Target, bleomycin resistance protein (possibly one domain of it): MNFNKTIPELSVFDINKSKNFYLNVLGAKIEYERQEDKFVFLSLEENQLMLEEIHDNGWNIGELTYPLGQGINISLEIKNVDSIYQRVKEHNITLYRDMKISHYTGANEIIKQKEFLLQDPNGYLLRLTN

Starting antibody Fv: VH: QVQLQHSGGGLEQPGGSLRISCAASGFSFRSYGSSWVRQAPGKGLQWVSTIRSRGGRTHYADSVRGRFTVSRDTSKNMVYLQMNSLRVEDTALYYCVKGRAFLDFWGQGTLVTVSS VL: DIQMTQSPATLSVSPGETVTLSCRASQSVGSALAWYRHKAGQAPMILVSGATYPESGAPARFSGSGYGTEFTLTITSLQSEDFAVYYCLQIYSEAPTFGQGTKVEVK

Predicted starting complex, target first:
Amino acid sequence: MNFNKTIPELSVFDINKSKNFYLNVLGAKIEYERQEDKFVFLSLEENQLMLEEIHDNGWNIGELTYPLGQGINISLEIKNVDSIYQRVKEHNITLYRDMKISHYTGANEIIKQKEFLLQDPNGYLLRLTN
Amino acid sequence: QVQLQHSGGGLEQPGGSLRISCAASGFSFRSYGSSWVRQAPGKGLQWVSTIRSRGGRTHYADSVRGRFTVSRDTSKNMVYLQMNSLRVEDTALYYCVKGRAFLDFWGQGTLVTVSS
Amino acid sequence: DIQMTQSPATLSVSPGETVTLSCRASQSVGSALAWYRHKAGQAPMILVSGATYPESGAPARFSGSGYGTEFTLTITSLQSEDFAVYYCLQIYSEAPTFGQGTKVEVK
């Protein structure tokens, strides 16, 4: 397995609740996990993320309170943004920002960029874009 | 399977003391914080206190600060609420609640009655 | 403390109807808001966390929206178990506070 040069590790409140969101809503897959550590390595297309449930020996600076990830948002490049958008709607999850379609001129064509934003169960702000 | 089992409720006089407790199974209070929430007769829900998993830090509603103490025994997987200097307005159904952020899972509650 | 105000206080509706419950915070709580259903004789049940995230144990007919100070819970196609009291809760501050509740009752 090829590891990306940057792989975020997100602390989460509940590993099973977070896995349900990333696997069943976003369509990520588990590349591997260490259940005894409540840790999972996920991929979604070529995006890679690690999740680990909060614990006393975790590498966290300061107290963790909802929403997690204050001051960041994570951009995920997804070829089929519409498919994930439909699953989010089917799960009755309200978006942080609804689908936006932007147009710009590339070489010899008009390029459509589609993106929307939502929070995961921990409050991390995710941007899904093509 | 997550379960929260209450004990220790009852009747007490104003100025008295009472301890209520909550036993957990299916998770550890070492790993999860807990909160006490109460509901007085005919009233809504009121947060009372929280003990966090990390460091065991405690927080209290103004109405109970200095009178109530939340604590835990992680070896027995128990949370306690020691209630001192009880007042009639402390009469309520007291819920033990599991959660690190939101109040995710609630016990069935135990009744505390404070009356002359 | 952050005051949470729910409206309406009571709502009389028929089974199968769609309803929207409101919750207003006295200051911004961002997305740090949850909704609970409290049926008589039972423990409260979390329905929505983070203002918009449906909890796994909650029926799909519940959805939440809002950010900052204004929040709503929508219940589509009310069922018999949905006649209950609903509470919003903020956890933005170290002193969490509930709204006073909205009672949803059969017409």

The site included helix residues Lys17 and Phe21, strand residues Gln119 and Asp120, and loops carrying Phe13, Ile54 to Asp56, Glu63, Tyr66, Ile93, Thr94 and Pro121. Antibody residues are prefixed H: (heavy) or L: (light) and numbered sequentially along each chain; unprefixed residues belong to the target. Nothing here was measured: both structures and binding effects are computational predictions. Each candidate was built on and compared with the best design so far, called the reference.

L:Thr52Gln was predicted to boost binding. In CDR-L2, threonine had packed only against Thr94. The longer glutamine also reached Ile93 and hydrogen-bonded to the Thr94 backbone, so extra reach probably helped. Nearby, L:Tyr53 left Lys17 and gained contacts with Asp120 and the Gln119 backbone. This candidate became the reference.

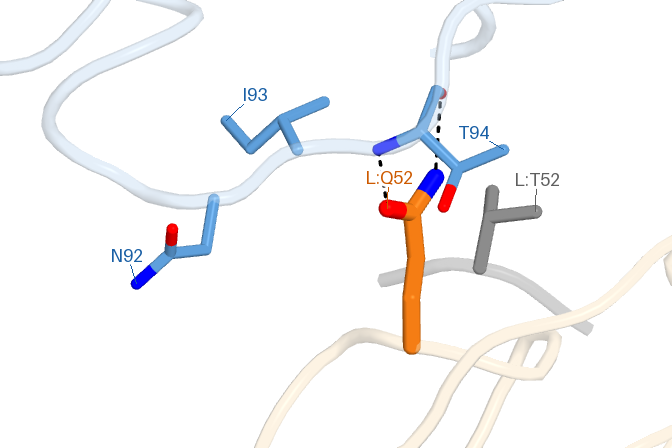
L:Thr52Gln beside Asn92, Ile93 and Thr94, with the old side chain gray, the new one orange and target residues blue. Dashes in these pictures mark polar contacts in a single prediction; the description keeps to bonds found in a majority of the models.

H:Arg100Asn underperformed in silico. The CDR-H3 arginine had spanned Phe13 and Ile54, hydrogen-bonding to the latter's backbone. Asparagine kept only the Phe13 packing, suggesting that losing Ile54 was costly in this setting.

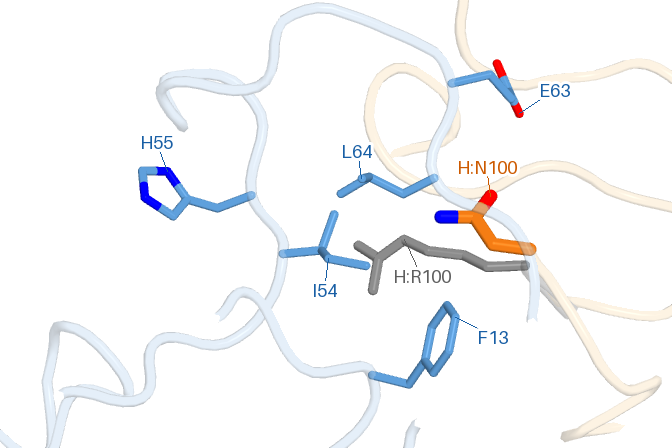
H:Arg100Asn with Phe13, Ile54, His55, Glu63 and Leu64.

H:Arg54Asn + H:Ala101Ile + L:Ser31Val + L:Ser49Gln was predicted to diminish binding sharply. No reliable complex emerged, so the cause was uncertain. Valine could not have reproduced the hydrogen bonds from L:Ser31 to Tyr66 and Gln119, and isoleucine added bulk where alanine had rested on Phe13.

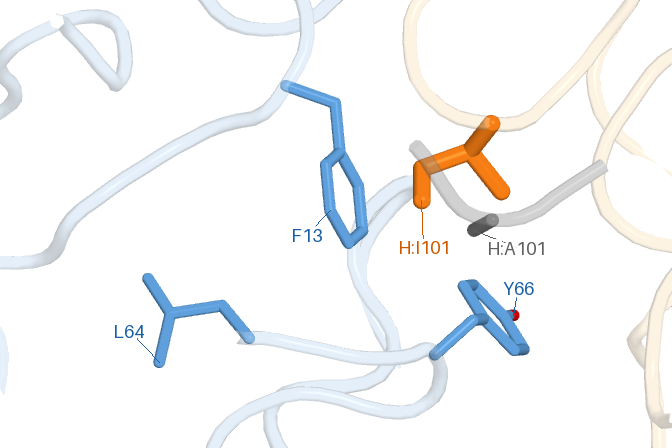
H:Ala101Ile with Phe13, Leu64 and Tyr66.

H:Tyr32Phe left predicted binding about the same, and the reference stayed. Removing this CDR-H1 hydroxyl removed a hydrogen bond to Glu53, which apparently had contributed little.

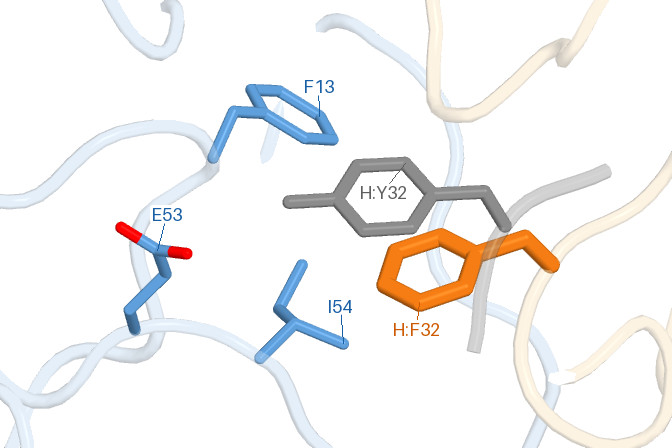
H:Tyr32Phe near Phe13, Glu53 and Ile54.

H:Ser31Thr + H:Ala101Gly + L:Pro54Leu outperformed the reference in silico and replaced it. Threonine kept serine's hydrogen bond to Asp56 and, with its extra methyl, added packing on His55. Glycine gave up alanine's contact with Phe13, while leucine, like proline, only grazed Lys17. Elsewhere, H:Arg54 engaged Ile61 and Glu63, and H:Arg100 let go of Ile54. The gain could not be assigned to one mutation.

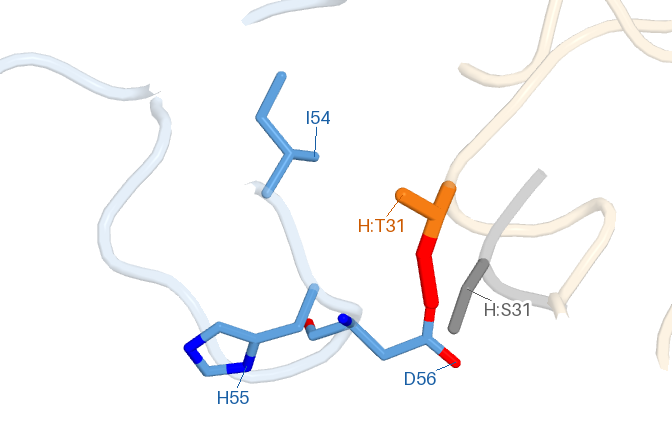
H:Ser31Thr beside Ile54, His55 and Asp56.

With H:Thr31Val + L:Gly50Ala + L:Tyr53His + L:Glu55Leu, the candidate underperformed badly in silico. It had no dependable binding pose to inspect. Valine lacked the hydroxyl that had bonded to Asp56, leucine lacked the charge that had paired with Lys17, and histidine offered a smaller ring to Phe21 and Pro121. Any of these could have mattered.

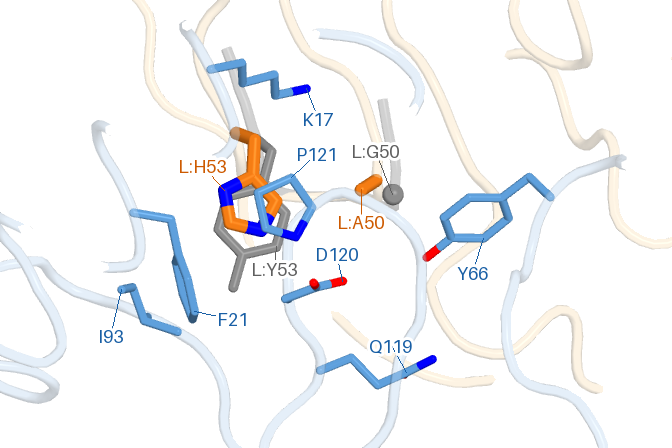
L:Tyr53His and L:Gly50Ala with Lys17, Phe21, Tyr66, Ile93, Gln119, Asp120 and Pro121.

H:Arg30Ser + H:Phe102Leu + L:Ala32Tyr + L:Gln52Arg was predicted to diminish binding greatly. The Fv could not be placed with confidence. Crowding around Tyr66 was one possibility, since a large ring replaced the neighboring alanine just as the phenylalanine that had packed there was removed. Arginine also brought a charge to the Ile93 and Thr94 contact.

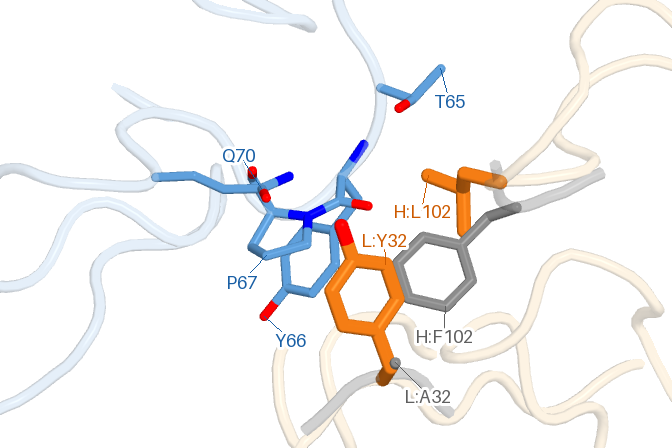
L:Ala32Tyr and H:Phe102Leu, overlaid on the earlier pose, near Thr65, Tyr66, Pro67 and Gln70.

H:Tyr32Phe + H:Gly99Ile + H:Arg100Asn + L:Ala95Leu was predicted to boost binding and became the reference. By now H:Arg100 had no Ile54 contact to lose and sat near the like-charged Lys17. Neutral asparagine avoided that repulsion, kept the Phe13 packing and hydrogen-bonded to the Phe13 backbone. That may explain why a mutation that had hurt alone fitted here, though its share was not isolated. H:Phe32 packed on Ile54 as tyrosine had, and neither H:Ile99 nor L:Leu95 made lasting target contact.

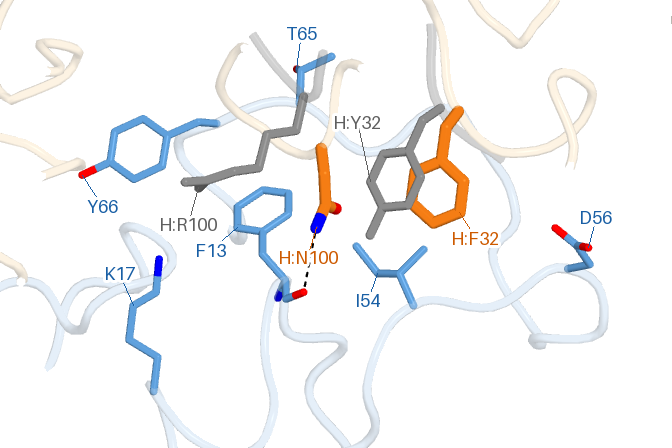
H:Arg100Asn and H:Tyr32Phe with Phe13, Lys17, Ile54, Asp56, Thr65 and Tyr66.

The candidate carrying H:Arg52His + H:Gly101Ser + H:Phe102Tyr + L:Tyr53Leu underperformed by a wide margin in silico. It yielded no trustworthy pose. The mutations had altered residues packing on Glu63, on Tyr66 and on the Phe21 and Pro121 patch all at once, so the culprit remained unknown.

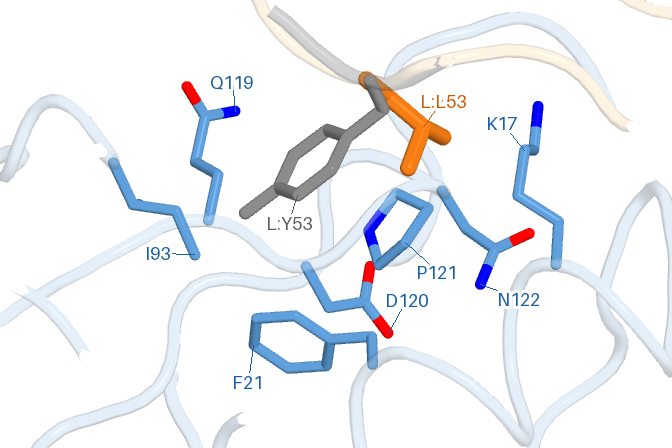
L:Tyr53Leu, overlaid on the earlier pose, with Lys17, Phe21, Ile93 and Gln119 to Asn122.

L:Tyr53Trp performed on a par with the reference in silico and was not kept. Tryptophan preserved the packing on Phe21, Asp120 and Pro121, adding Ile93 but losing the hydrogen bond to the Gln119 backbone. Either large aromatic ring seemed to suit this patch.

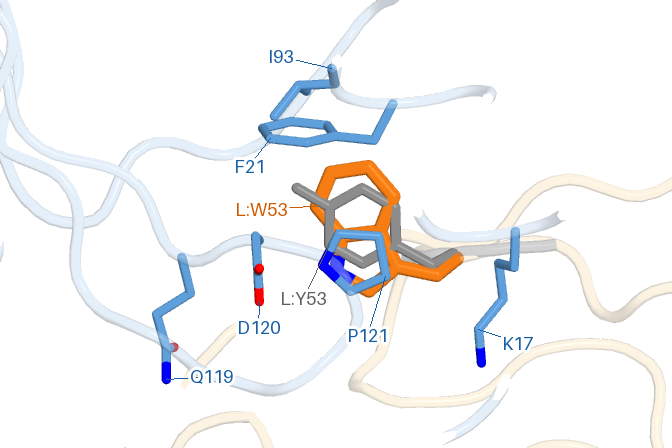
L:Tyr53Trp with Lys17, Phe21, Ile93, Gln119, Asp120 and Pro121.

L:Gln52Met made no appreciable difference to predicted binding, so glutamine stayed. Methionine covered Ile93 and Thr94 without the backbone hydrogen bond, while L:Tyr53 also picked up Ile93. This suggested that glutamine's advantage over threonine lay more in reach and packing than in polarity.

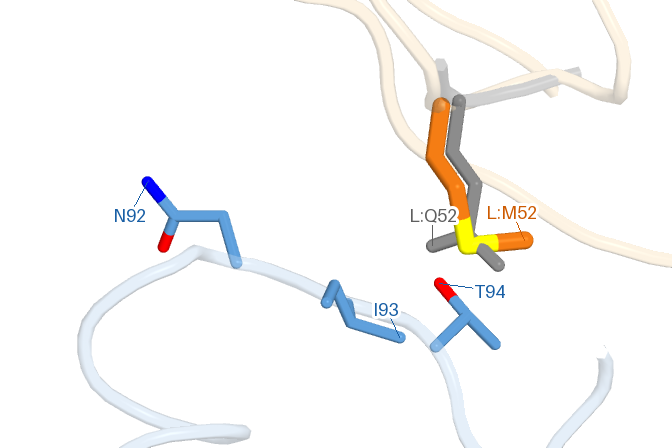
L:Gln52Met beside Asn92, Ile93 and Thr94.

H:Ser28Lys + H:Thr31Pro + L:Tyr53Arg was predicted to diminish binding severely. Arginine retained the Gln119 backbone bond and Pro121 contact, but lost Phe21 and Asp120. Proline packed on His55 and Asp56 without threonine's hydrogen bond, and lysine found no steady partner. L:Ser49 also lost its bond to Lys17. A new salt bridge from H:Arg30 to Asp56 evidently did not compensate.

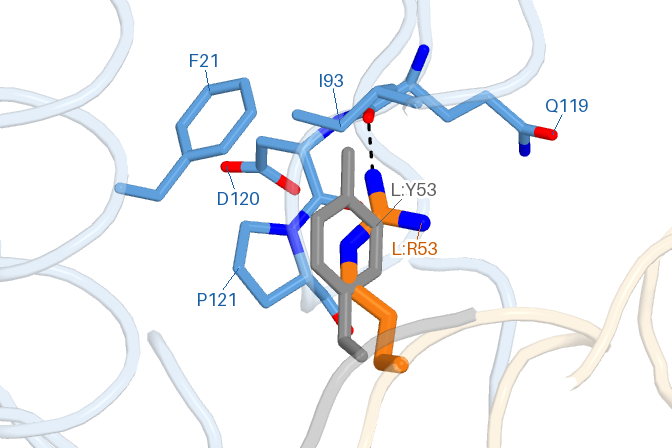
L:Tyr53Arg with Phe21, Ile93, Gln119, Asp120 and Pro121.

H:Gly101Met + H:Phe102Thr + L:Glu55Tyr also underperformed heavily in silico. Methionine gained packing on Phe13 and Tyr66, but threonine lost the phenylalanine's hold on Tyr66, and tyrosine merely brushed Lys17 where glutamate had formed a salt bridge. Those losses plausibly outweighed the gain, though methionine's bulk may itself have been unwelcome.

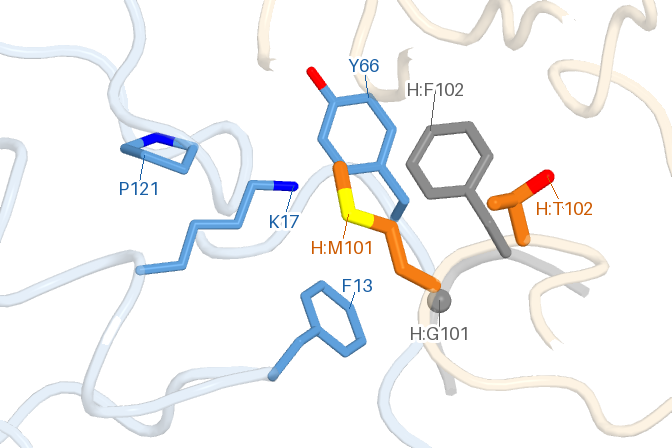
H:Gly101Met and H:Phe102Thr with Phe13, Lys17, Tyr66 and Pro121.

H:Arg30Ser was essentially neutral in silico and was not adopted. Neither side chain held a steady target contact at this CDR-H1 position, making it an unlikely cause of the earlier drop that included it.

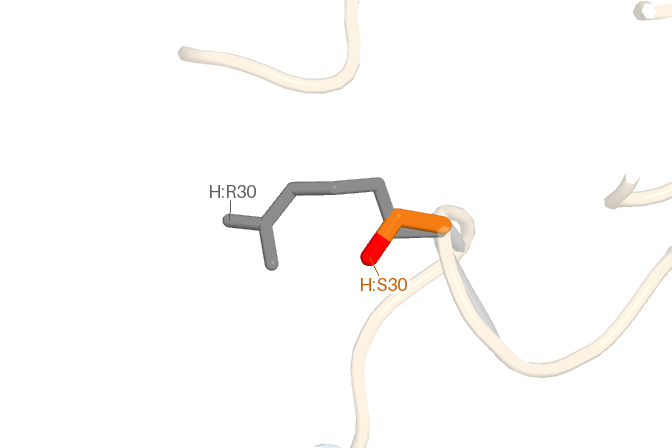
H:Arg30Ser, with no target residue near enough to be drawn.

For H:Ser53Ala + H:Gly101Ala + L:Leu54Pro, the prediction was diminished binding. Restoring H:Ala101 restored packing on Phe13, and L:Pro54 remained at the fringe of Lys17. In CDR-H2, however, position 53 lost its backbone hydrogen bond to Glu63, and H:Arg54 lost its bond to Ile61. A shift in that loop may have contributed, but the two reversions could also have been responsible.

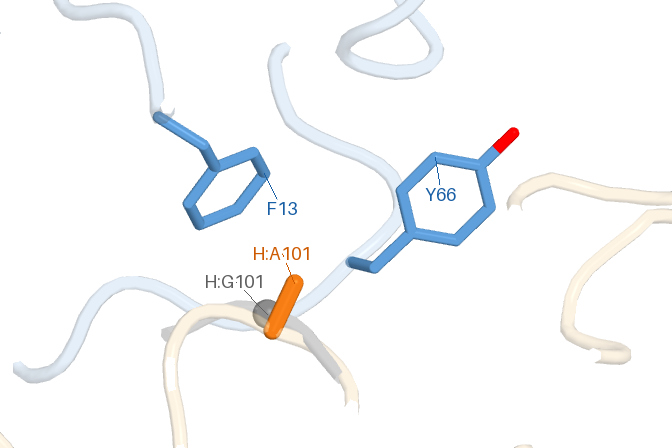
H:Gly101Ala beside Phe13 and Tyr66.

H:Thr31Ser + H:Phe102Pro + L:Ser31Met + L:Ser49Asn fell far below the reference in silico. H:Ser31 preserved threonine's contacts with Asp56, so the trouble probably lay elsewhere. Proline lost Tyr66, methionine traded hydrogen bonds to Tyr66 and Gln119 for packing on Gln119, and asparagine no longer bonded to Lys17. L:Tyr67 also came away from Tyr96.

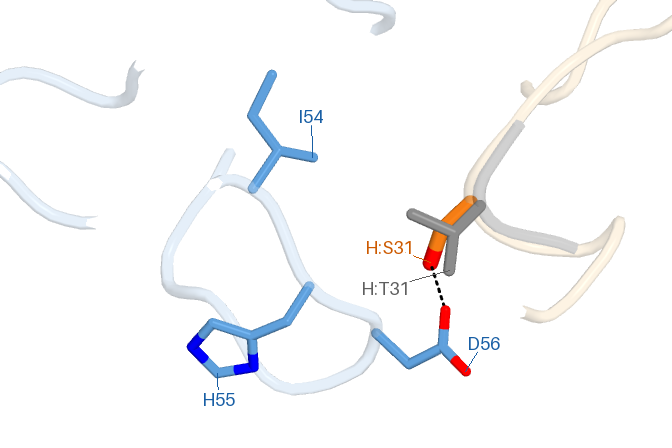
H:Thr31Ser beside Ile54, His55 and Asp56.

H:Arg54Gly left predicted binding roughly unchanged and was not kept. Glycine lost the packing on Gly62 and Glu63 and the bond to the Ile61 backbone, yet its own backbone still bonded to Glu63. The arginine side chain thus appeared dispensable.

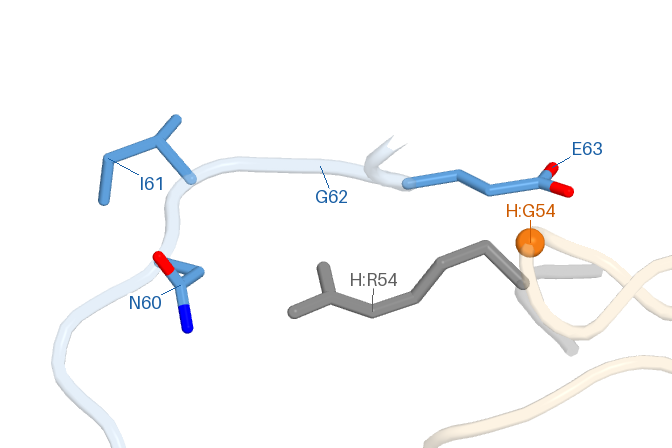
H:Arg54Gly with Asn60, Ile61, Gly62 and Glu63.

The best design overall carried H:Ser31Thr + H:Tyr32Phe + H:Gly99Ile + H:Arg100Asn + H:Ala101Gly + L:Thr52Gln + L:Pro54Leu + L:Ala95Leu. It far outperformed the start in silico, with a confidently modelled interface.

Final Fv: VH: QVQLQHSGGGLEQPGGSLRISCAASGFSFRTFGSSWVRQAPGKGLQWVSTIRSRGGRTHYADSVRGRFTVSRDTSKNMVYLQMNSLRVEDTALYYCVKINGFLDFWGQGTLVTVSS VL: DIQMTQSPATLSVSPGETVTLSCRASQSVGSALAWYRHKAGQAPMILVSGAQYLESGAPARFSGSGYGTEFTLTITSLQSEDFAVYYCLQIYSELPTFGQGTKVEVK

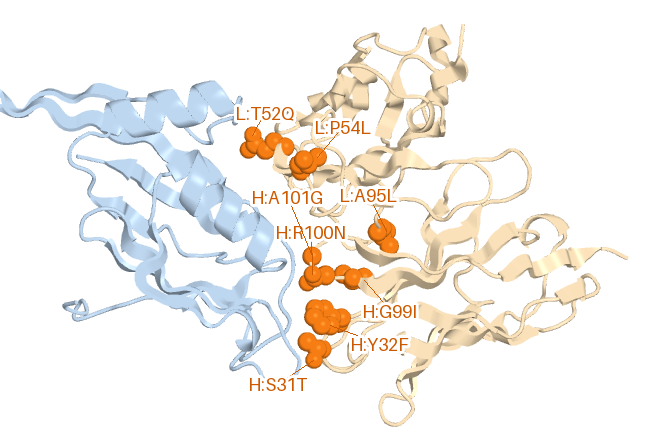
The final complex, with the target pale blue, the Fv pale orange and side chains that differ from the start shown as orange spheres.

Taken together, the predictions favored a long, uncharged side chain, glutamine or methionine, at L:52 to cover Ile93 and Thr94, and a large aromatic at L:53 against Phe21, Asp120 and Pro121. Around Tyr66 they favored keeping H:Phe102 for packing and L:Ser31 for hydrogen bonding. Lys17 was well served by L:Glu55 and L:Ser49, and Asp56 by a small hydroxyl side chain at H:31. At Phe13, H:Asn100 beside H:Gly101 worked once the original arginine had lost Ile54, while the Glu63 loop was held by H:Arg52 and the CDR-H2 backbone.

The changes to avoid were those that stripped large rings from L:53 or H:102, added bulk at H:101, or removed the polar partners of Lys17, Asp56 and Tyr66. These warnings came from combined mutations, so each remains an inference. The side chains of H:Arg30 and H:Arg54 and the hydroxyl of H:Tyr32 could each be removed with little predicted effect.